Interviewer: The site on AseR, an HTH-type transcriptional repressor from Bacillales, mixes greasy side chains with lysines, glutamates and exposed backbone. How can a nanobody cover the hydrophobic parts while accommodating their polar neighbours?

The target is: MEKTIIGLEQAAQTLKLLGDKTRLTILGLVKNGECCVCEFVEVLQMSQPSVSQHLRKLRDAGLVKEQRRGQWIFYSLNTAHETYPIIRQVLDQIPGQQKKLKALAEAGLRIQCD

The starting nanobody is: QLQLVESGGGLVQAGGSMRLSCAASRNIAKLVFGWHRQAPGKQRELVAKIAYSDTDYADSVKGRFTISRDNTKNTVYLQMNSLKVEDTAVYYCAAADPEDFKAYWGQGTQVTVSS

In silico complex, binder last:
Amino acid sequence: MEKTIIGLEQAAQTLKLLGDKTRLTILGLVKNGECCVCEFVEVLQMSQPSVSQHLRKLRDAGLVKEQRRGQWIFYSLNTAHETYPIIRQVLDQIPGQQKKLKALAEAGLRIQCD
Amino acid sequence: QLQLVESGGGLVQAGGSMRLSCAASRNIAKLVFGWHRQAPGKQRELVAKIAYSDTDYADSVKGRFTISRDNTKNTVYLQMNSLKVEDTAVYYCAAADPEDFKAYWGQGTQVTVSS
Repeated sequence: MEKTIIGLEQAAQTLKLLGDKTRLTILGLVKNGECCVCEFVEVLQMSQPSVSQHLRKLRDAGLVKEQRRGQWIFYSLNTAHETYPIIRQVLDQIPGQQKKLKALAEAGLRIQCD
Repeated sequence: QLQLVESGGGLVQAGGSMRLSCAASRNIAKLVFGWHRQAPGKQRELVAKIAYSDTDYADSVKGRFTISRDNTKNTVYLQMNSLKVEDTAVYYCAAADPEDFKAYWGQGTQVTVSS
């Protein structure tokens, strides 16, 4: 992946968005794949409207993409976006968040999103 | 570390009611909880789940069972009304803690519904 240079204002806005534990958790859950809204609700223990507000901020800034499949909406990192290299470097420095989904599955509590 | 202990099971006649309790050894506010059941010769199935304020139920128990929790007592409940013989099973409390990445299970409590 080519290294990109982004403007100072865009870099500052991106870092401000990442300065939130909830949004970092969301990004960590989709670091190597995708998740649906239901999985974020279960992991974050927040209301769906609250989770959706965070997702909207990330989507509007171009950090995540959404894709509808049937009745479900899936989220993934926008790897083509010019801010992706900054996002990836931050995510590589925090604990993997997908272990939270494994814990739900081992307790028989994970929601299946097709 | 989290320990889960179920209580409240026993023998009840069809049409009756029973409340199960699941006592946790620590604060439960950020945990996801569920009740599973396993009838003889059947696969274990999720019966009810509570996550934050959201509840979800298996179709076979909707309108008859209610999951709730009391965070001040570190306890989760399953209120079972209009019980049927088909509800006879061992009931297990399960929890997941997203913060420590672990799943926890209780030992189970027997519920027997006689006709």

Designer: All structures and effects here are computed, with no experimental confirmation. Numbering is sequential along each chain, not by antibody convention.

Initially, the binder's Val32 in CDR1 lies against target Leu104 and Leu109. In CDR2, Lys49 forms a salt bridge with target Glu42, and Tyr52 makes a backbone hydrogen bond to target Gln45. CDR3 follows the target helix from Lys99 to Ala107, while its Glu99 pairs with target Lys21. Framework residues His36 and Trp105 hydrogen-bond to the target backbone.

Interviewer: Each round is compared with the reference, the best design so far. What does A103R do?

Designer: It is predicted to diminish binding severely. The binder's Ala103, in CDR3, rests against target Glu106 and Ala107. Arginine might seem a natural partner for that glutamate, but the variant has no reliable bound arrangement. Its long, positive side chain may be hard to accommodate.

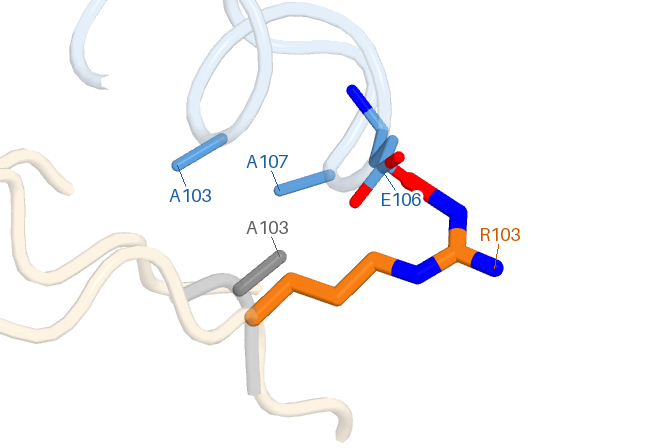
Binder replacement A103R, with the old side chain gray, the new one orange, and target Ala103, Glu106 and Ala107 blue. In every panel, a dashed line is a polar contact in that particular model; the text goes by what most predictions agree on, which may be fewer bonds.

Interviewer: What about G34A in CDR1, with A94I, P98G and F101L in CDR3?

Designer: Computed binding goes down sharply. In the reference, binder Gly34 and Ala94 graze target Leu109, while binder Pro98 and Phe101 lean on target Lys100. The variant cannot be placed with confidence. Crowding or a more flexible CDR3 could be responsible, but no single replacement can be blamed.

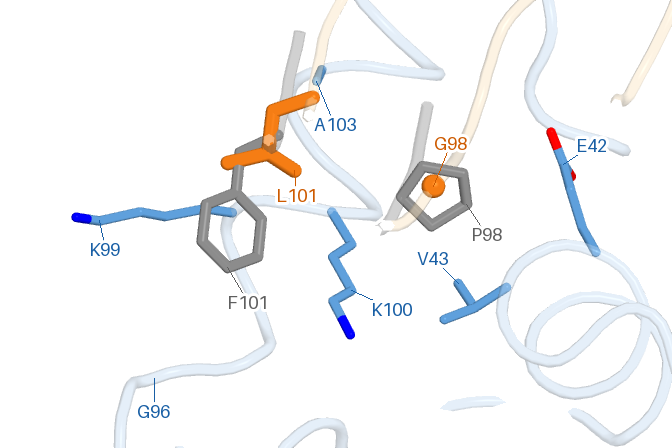
F101L and P98G near target Val43, Lys99 and Lys100.

Interviewer: And K49R in CDR2, together with P98V, F101S and A103E?

Designer: Predicted binding is essentially unchanged, so the starting design remains the reference. Binder Arg49 keeps the salt bridge to target Glu42 and reaches Ile111, but loses lysine's hydrogen bond to the Leu109 backbone. Binder Val98 adds target Val43 and Leu104, Ser101 gives up target Lys100, and Glu103 brings a like charge near target Glu106. Gains and losses may cancel.

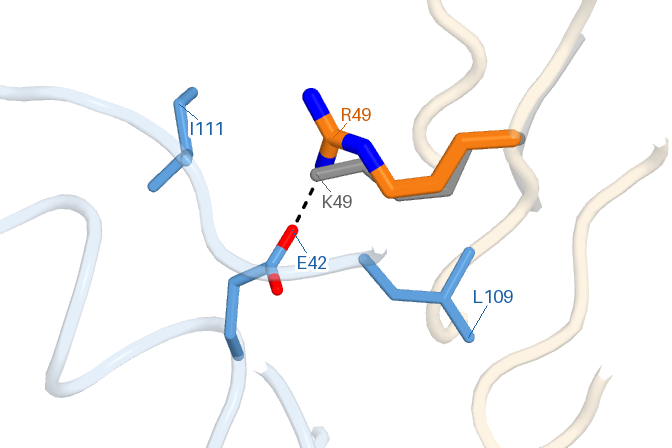
K49R beside target Glu42, Leu109 and Ile111.

Interviewer: How do L31Q, G34I, A51P and A95S fare, spread across the three CDRs?

Designer: They are predicted to be tolerated, without a gain, and are not kept. Binder Ile34 meets target Ala107 and Leu109 more fully than glycine does, and binder Ala94 and Ala96 gain helix contacts. However, binder Val32 loses target Leu109, and Lys49 loses its hydrogen bond to that residue. The other replaced positions have little contact before or after. Contact seems mainly to be redistributed.

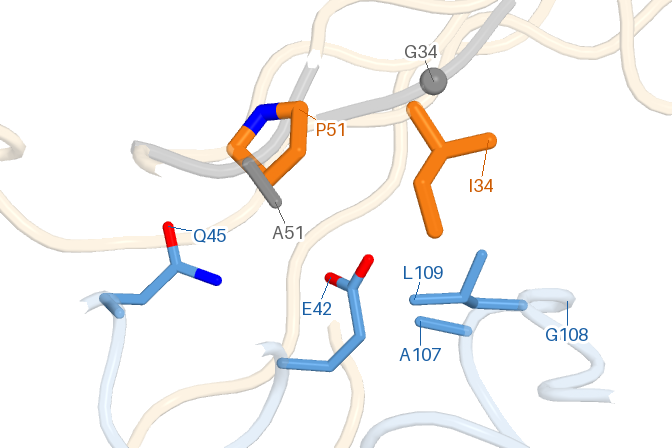
G34I and A51P with target Glu42, Gln45, Ala107 and Leu109.

Interviewer: What happens with D54S alone, in CDR2?

Designer: The modelled interface improves, and this becomes the reference. Binder Asp54 only brushes target Val41, and serine has no persistent partner. Elsewhere, binder Phe101 gains target Pro95. Removing a charge at the interface edge may help, but the local contacts do not explain the gain.

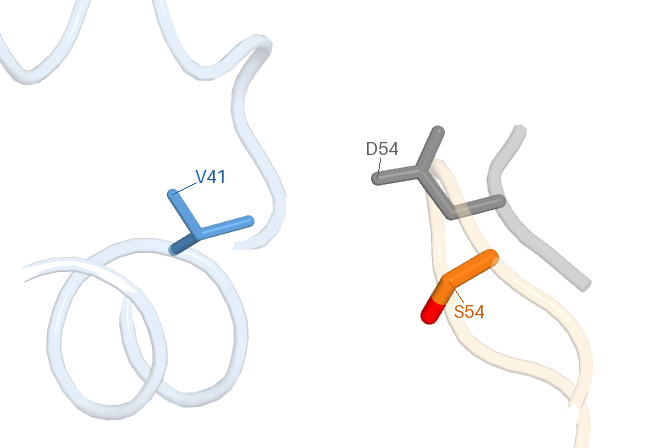
D54S near target Val41.

Interviewer: With Ser54 in place, what comes of A51G, Y52F, P98F and F101L?

Designer: Computed binding stays about level, and the reference stands. Binder Phe98 adds target Leu104 to the Val43 and Lys100 that proline now touches. Against that, binder Phe52 lacks the backbone hydrogen bond to target Gln45 and the contacts with Met46 and Ser47, while Gly51 remains marginal. Binder Leu101 loses target Pro95, and the salt bridge to target Lys21 disappears. Any benefit could be masked by these losses.

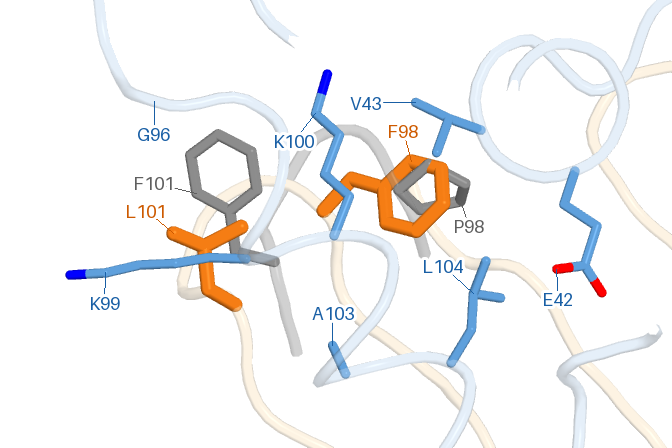
F101L and P98F among target Val43, Lys99, Lys100 and Leu104.

Interviewer: What does A96V do in CDR3?

Designer: Predicted binding is reduced. Binder Ala96 sits against target Leu104, and valine reaches target Ala103 as well. But binder Pro98 loses target Lys100, and Phe101 loses target Pro95. The branched side chain may nudge the rest of the loop out of position.

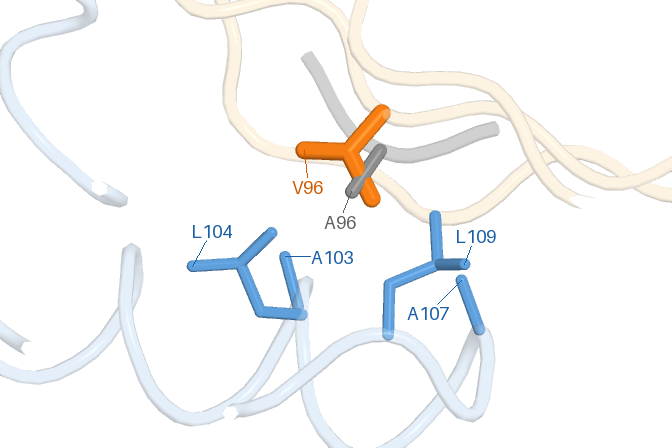
A96V facing target Ala103, Leu104, Ala107 and Leu109.

Interviewer: And P98L by itself?

Designer: This replacement is predicted to boost binding and is carried forward. Binder Leu98 retains proline's contacts with target Val43 and Lys100 and adds Leu104. Leucine plausibly fills the hydrophobic patch formed by the valine, the leucine and the lysine's carbon chain. Valine and phenylalanine reach this patch too, but their accompanying replacements obscure their own effects.

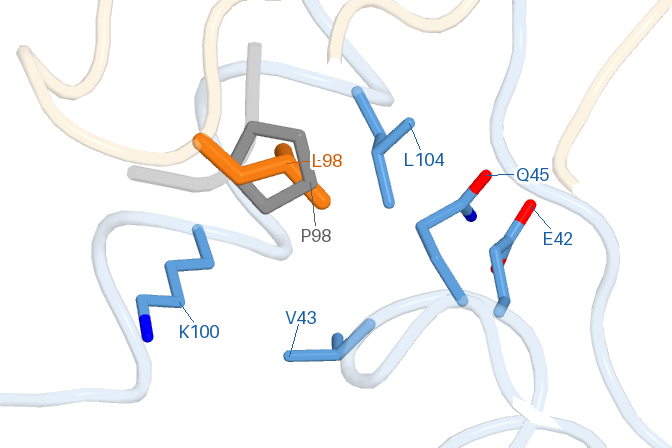
P98L with target Val43, Lys100 and Leu104.

Interviewer: The next round combines F33L in CDR1 with A51S, Y52N and S53V in CDR2. What follows?

Designer: Computed binding goes up, and all four join the reference. Binder Asn52 keeps the backbone hydrogen bond to target Gln45 but releases Met46. Binder Val53 now covers both of those target residues, where serine has no lasting contact. Binder positions 33 and 51 stay peripheral. The new hydrophobic contact is a plausible contributor, though the credit belongs to the set.

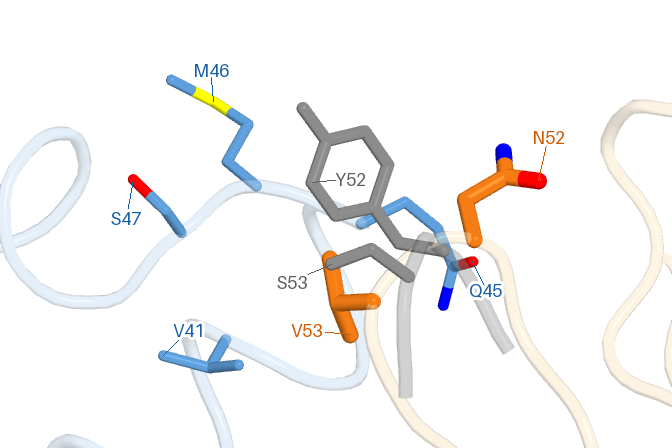
Y52N and S53V beside target Val41, Gln45, Met46 and Ser47.

Interviewer: What about A29G and K30D in CDR1, plus V53I and T55I in CDR2?

Designer: Predicted binding hardly moves, so they are left behind. Binder Ile53 touches target Gln45 and Met46 just as valine does. The other three positions make no sustained contact in either version, which probably accounts for their indifference.

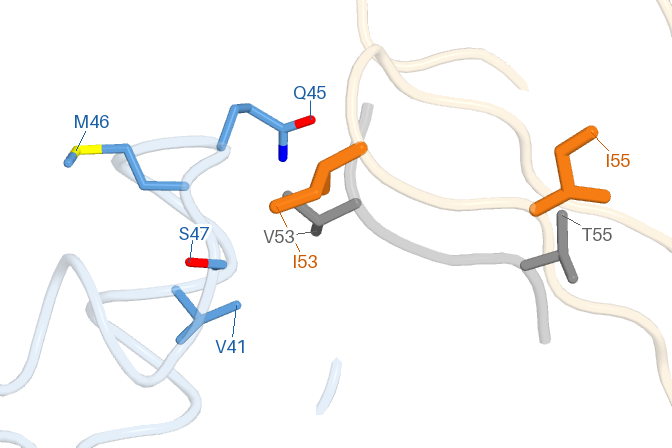
V53I and T55I near target Val41, Gln45 and Met46.

Interviewer: How does L98I compare?

Designer: The modelled interface deteriorates. Binder Ile98 still meets target Val43, Lys100 and Leu104, and even adds Gln45, but binder Ala96 loses the contact it now has with target Ala103. Isoleucine branches closer to the backbone than leucine, which may alter how the loop settles. Similar hydrophobicity need not mean similar fit.

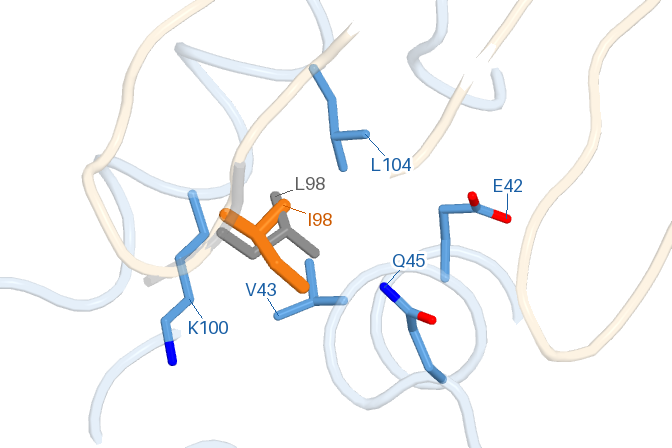
L98I among target Val43, Gln45, Lys100 and Leu104.

Interviewer: What is the result of K49S, A94M, L98D and F101K?

Designer: The combination is predicted to be highly damaging, and no dependable complex emerges. It removes the binder lysine that pairs with target Glu42, enlarges a residue close to target Ala107 and Leu109, and puts charges in place of two hydrophobic CDR3 side chains. Any of these could contribute.

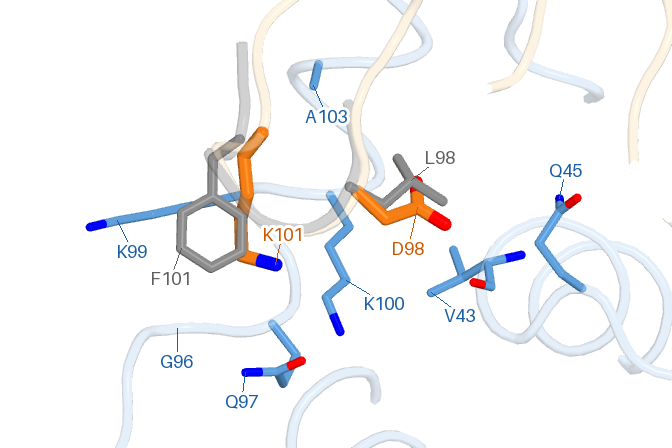
F101K and L98D, laid onto the earlier design's pose, near target Val43, Lys99 and Lys100.

Interviewer: And A94Y alone?

Designer: Predicted binding is greatly reduced. Binder Ala94 only skims target Ala107 and Leu109, which might suggest room to grow, yet tyrosine leaves no credible docked structure. Space at the base of CDR3 is probably tight. That also fits the rounds containing isoleucine or methionine here, although only tyrosine is tested in isolation.

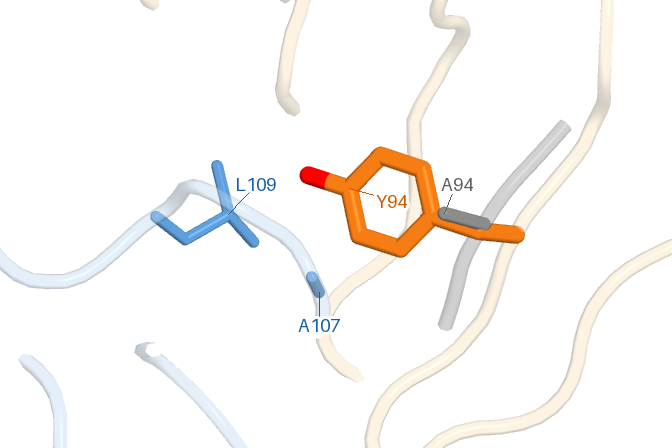
A94Y beside target Ala107 and Leu109.

Interviewer: What does E99D change in CDR3?

Designer: Computed binding is about the same, and glutamate stays. Binder Glu99 no longer holds its initial salt bridge to target Lys21 in this reference, and aspartate finds no regular partner either. Shortening the side chain appears to cost nothing.

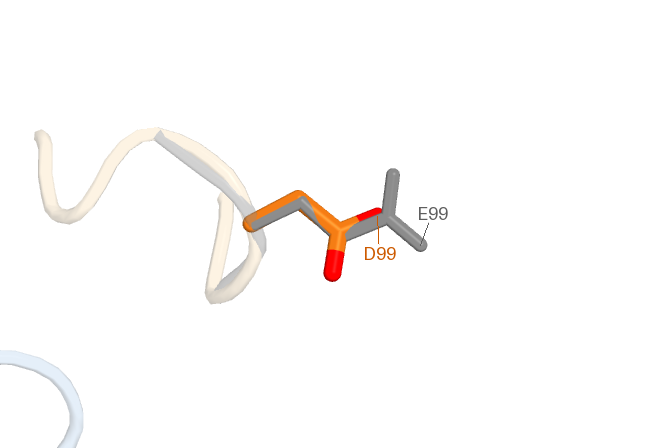
E99D, with no target residue close enough to be drawn.

Interviewer: And D56E in CDR2?

Designer: It is predicted to be tolerated but offers no advantage, so it is not adopted. Binder Asp56 has no stable contact, whereas the longer glutamate reaches target Ile111. A flexible, charged side chain may gain little from touching a hydrophobic one.

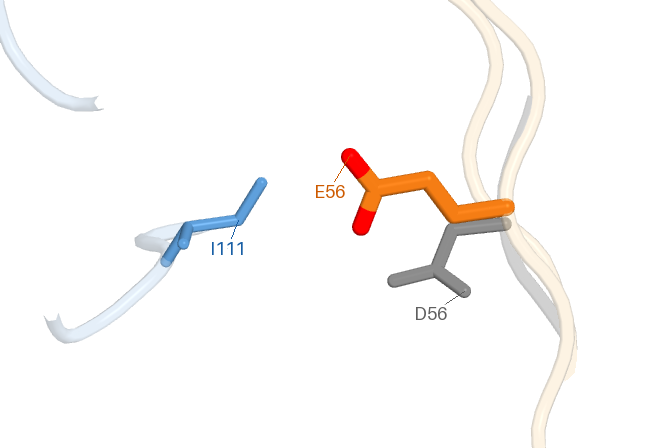
D56E near target Ile111.

Interviewer: What about L98D on its own?

Designer: The modelled interface deteriorates drastically. Binder Asp98 forms a salt bridge with target Lys100 but abandons Val43 and Leu104, while binder Val32 picks up target Gln45. The ion pair apparently cannot repay the lost hydrophobic contact and the cost of stripping water from a carboxylate.

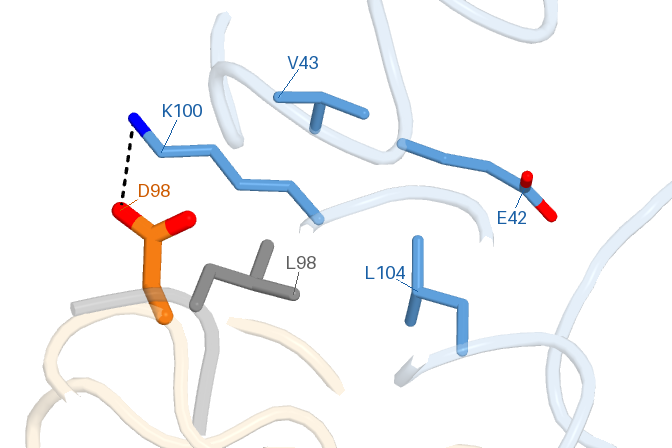
L98D with target Glu42, Val43, Lys100 and Leu104.

Interviewer: How does V53I do without other replacements?

Designer: Predicted binding is effectively unchanged, and valine remains. Binder Ile53 keeps target Gln45 and Met46 and extends to Val41. As the earlier combination also suggests, valine seems to supply enough hydrophobic surface already.

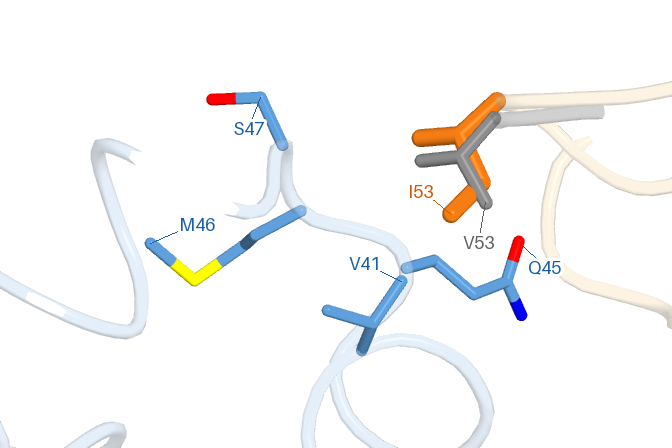
V53I beside target Val41, Gln45 and Met46.

Interviewer: Which design comes out best overall?

Designer: The one carrying F33L, A51S, Y52N, S53V, D54S and P98L. Its predicted binding is greatly improved over the start, and its interface is modelled with confidence.

Its sequence is: QLQLVESGGGLVQAGGSMRLSCAASRNIAKLVLGWHRQAPGKQRELVAKISNVSTDYADSVKGRFTISRDNTKNTVYLQMNSLKVEDTAVYYCAAADLEDFKAYWGQGTQVTVSS

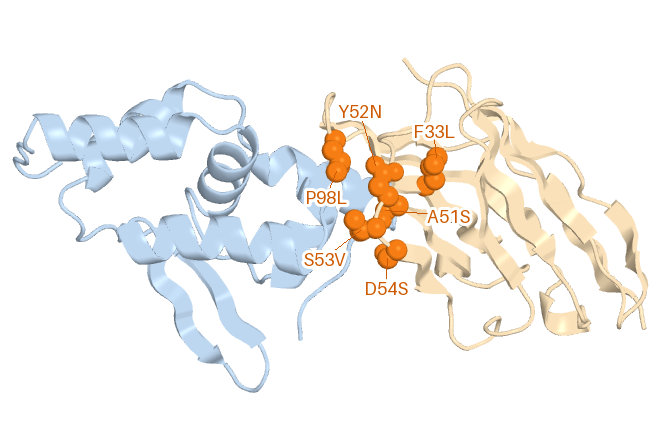
The whole final complex, with the target pale blue, the binder pale orange and side chains that differ from the start as orange spheres.

Interviewer: What does this target want from a binder?

Designer: The predictions favor hydrophobic side chains of the right shape, most clearly leucine at binder position 98 against target Val43, Lys100 and Leu104. In CDR2, they favor serine over aspartate at 54, and a set of replacements that places valine at 53 against target Gln45 and Met46 while Asn52 preserves the backbone hydrogen bond. Isoleucine serves about equally at 53.

The favored design also keeps binder Val32 on target Leu104 and Leu109, the Phe101 ring along target Pro95, Lys99 and Lys100, and positive Lys49 opposite target Glu42. Binder His36 and Trp105 hydrogen-bond to the target backbone from Glu106 to Gly108. None of these five is tested alone.

The predictions favor leaving alanine at binder positions 94, 96 and 103. They argue against bulk at 94, valine at 96, arginine at 103, and isoleucine or especially aspartate at 98, even where a replacement offers an extra contact or a salt bridge.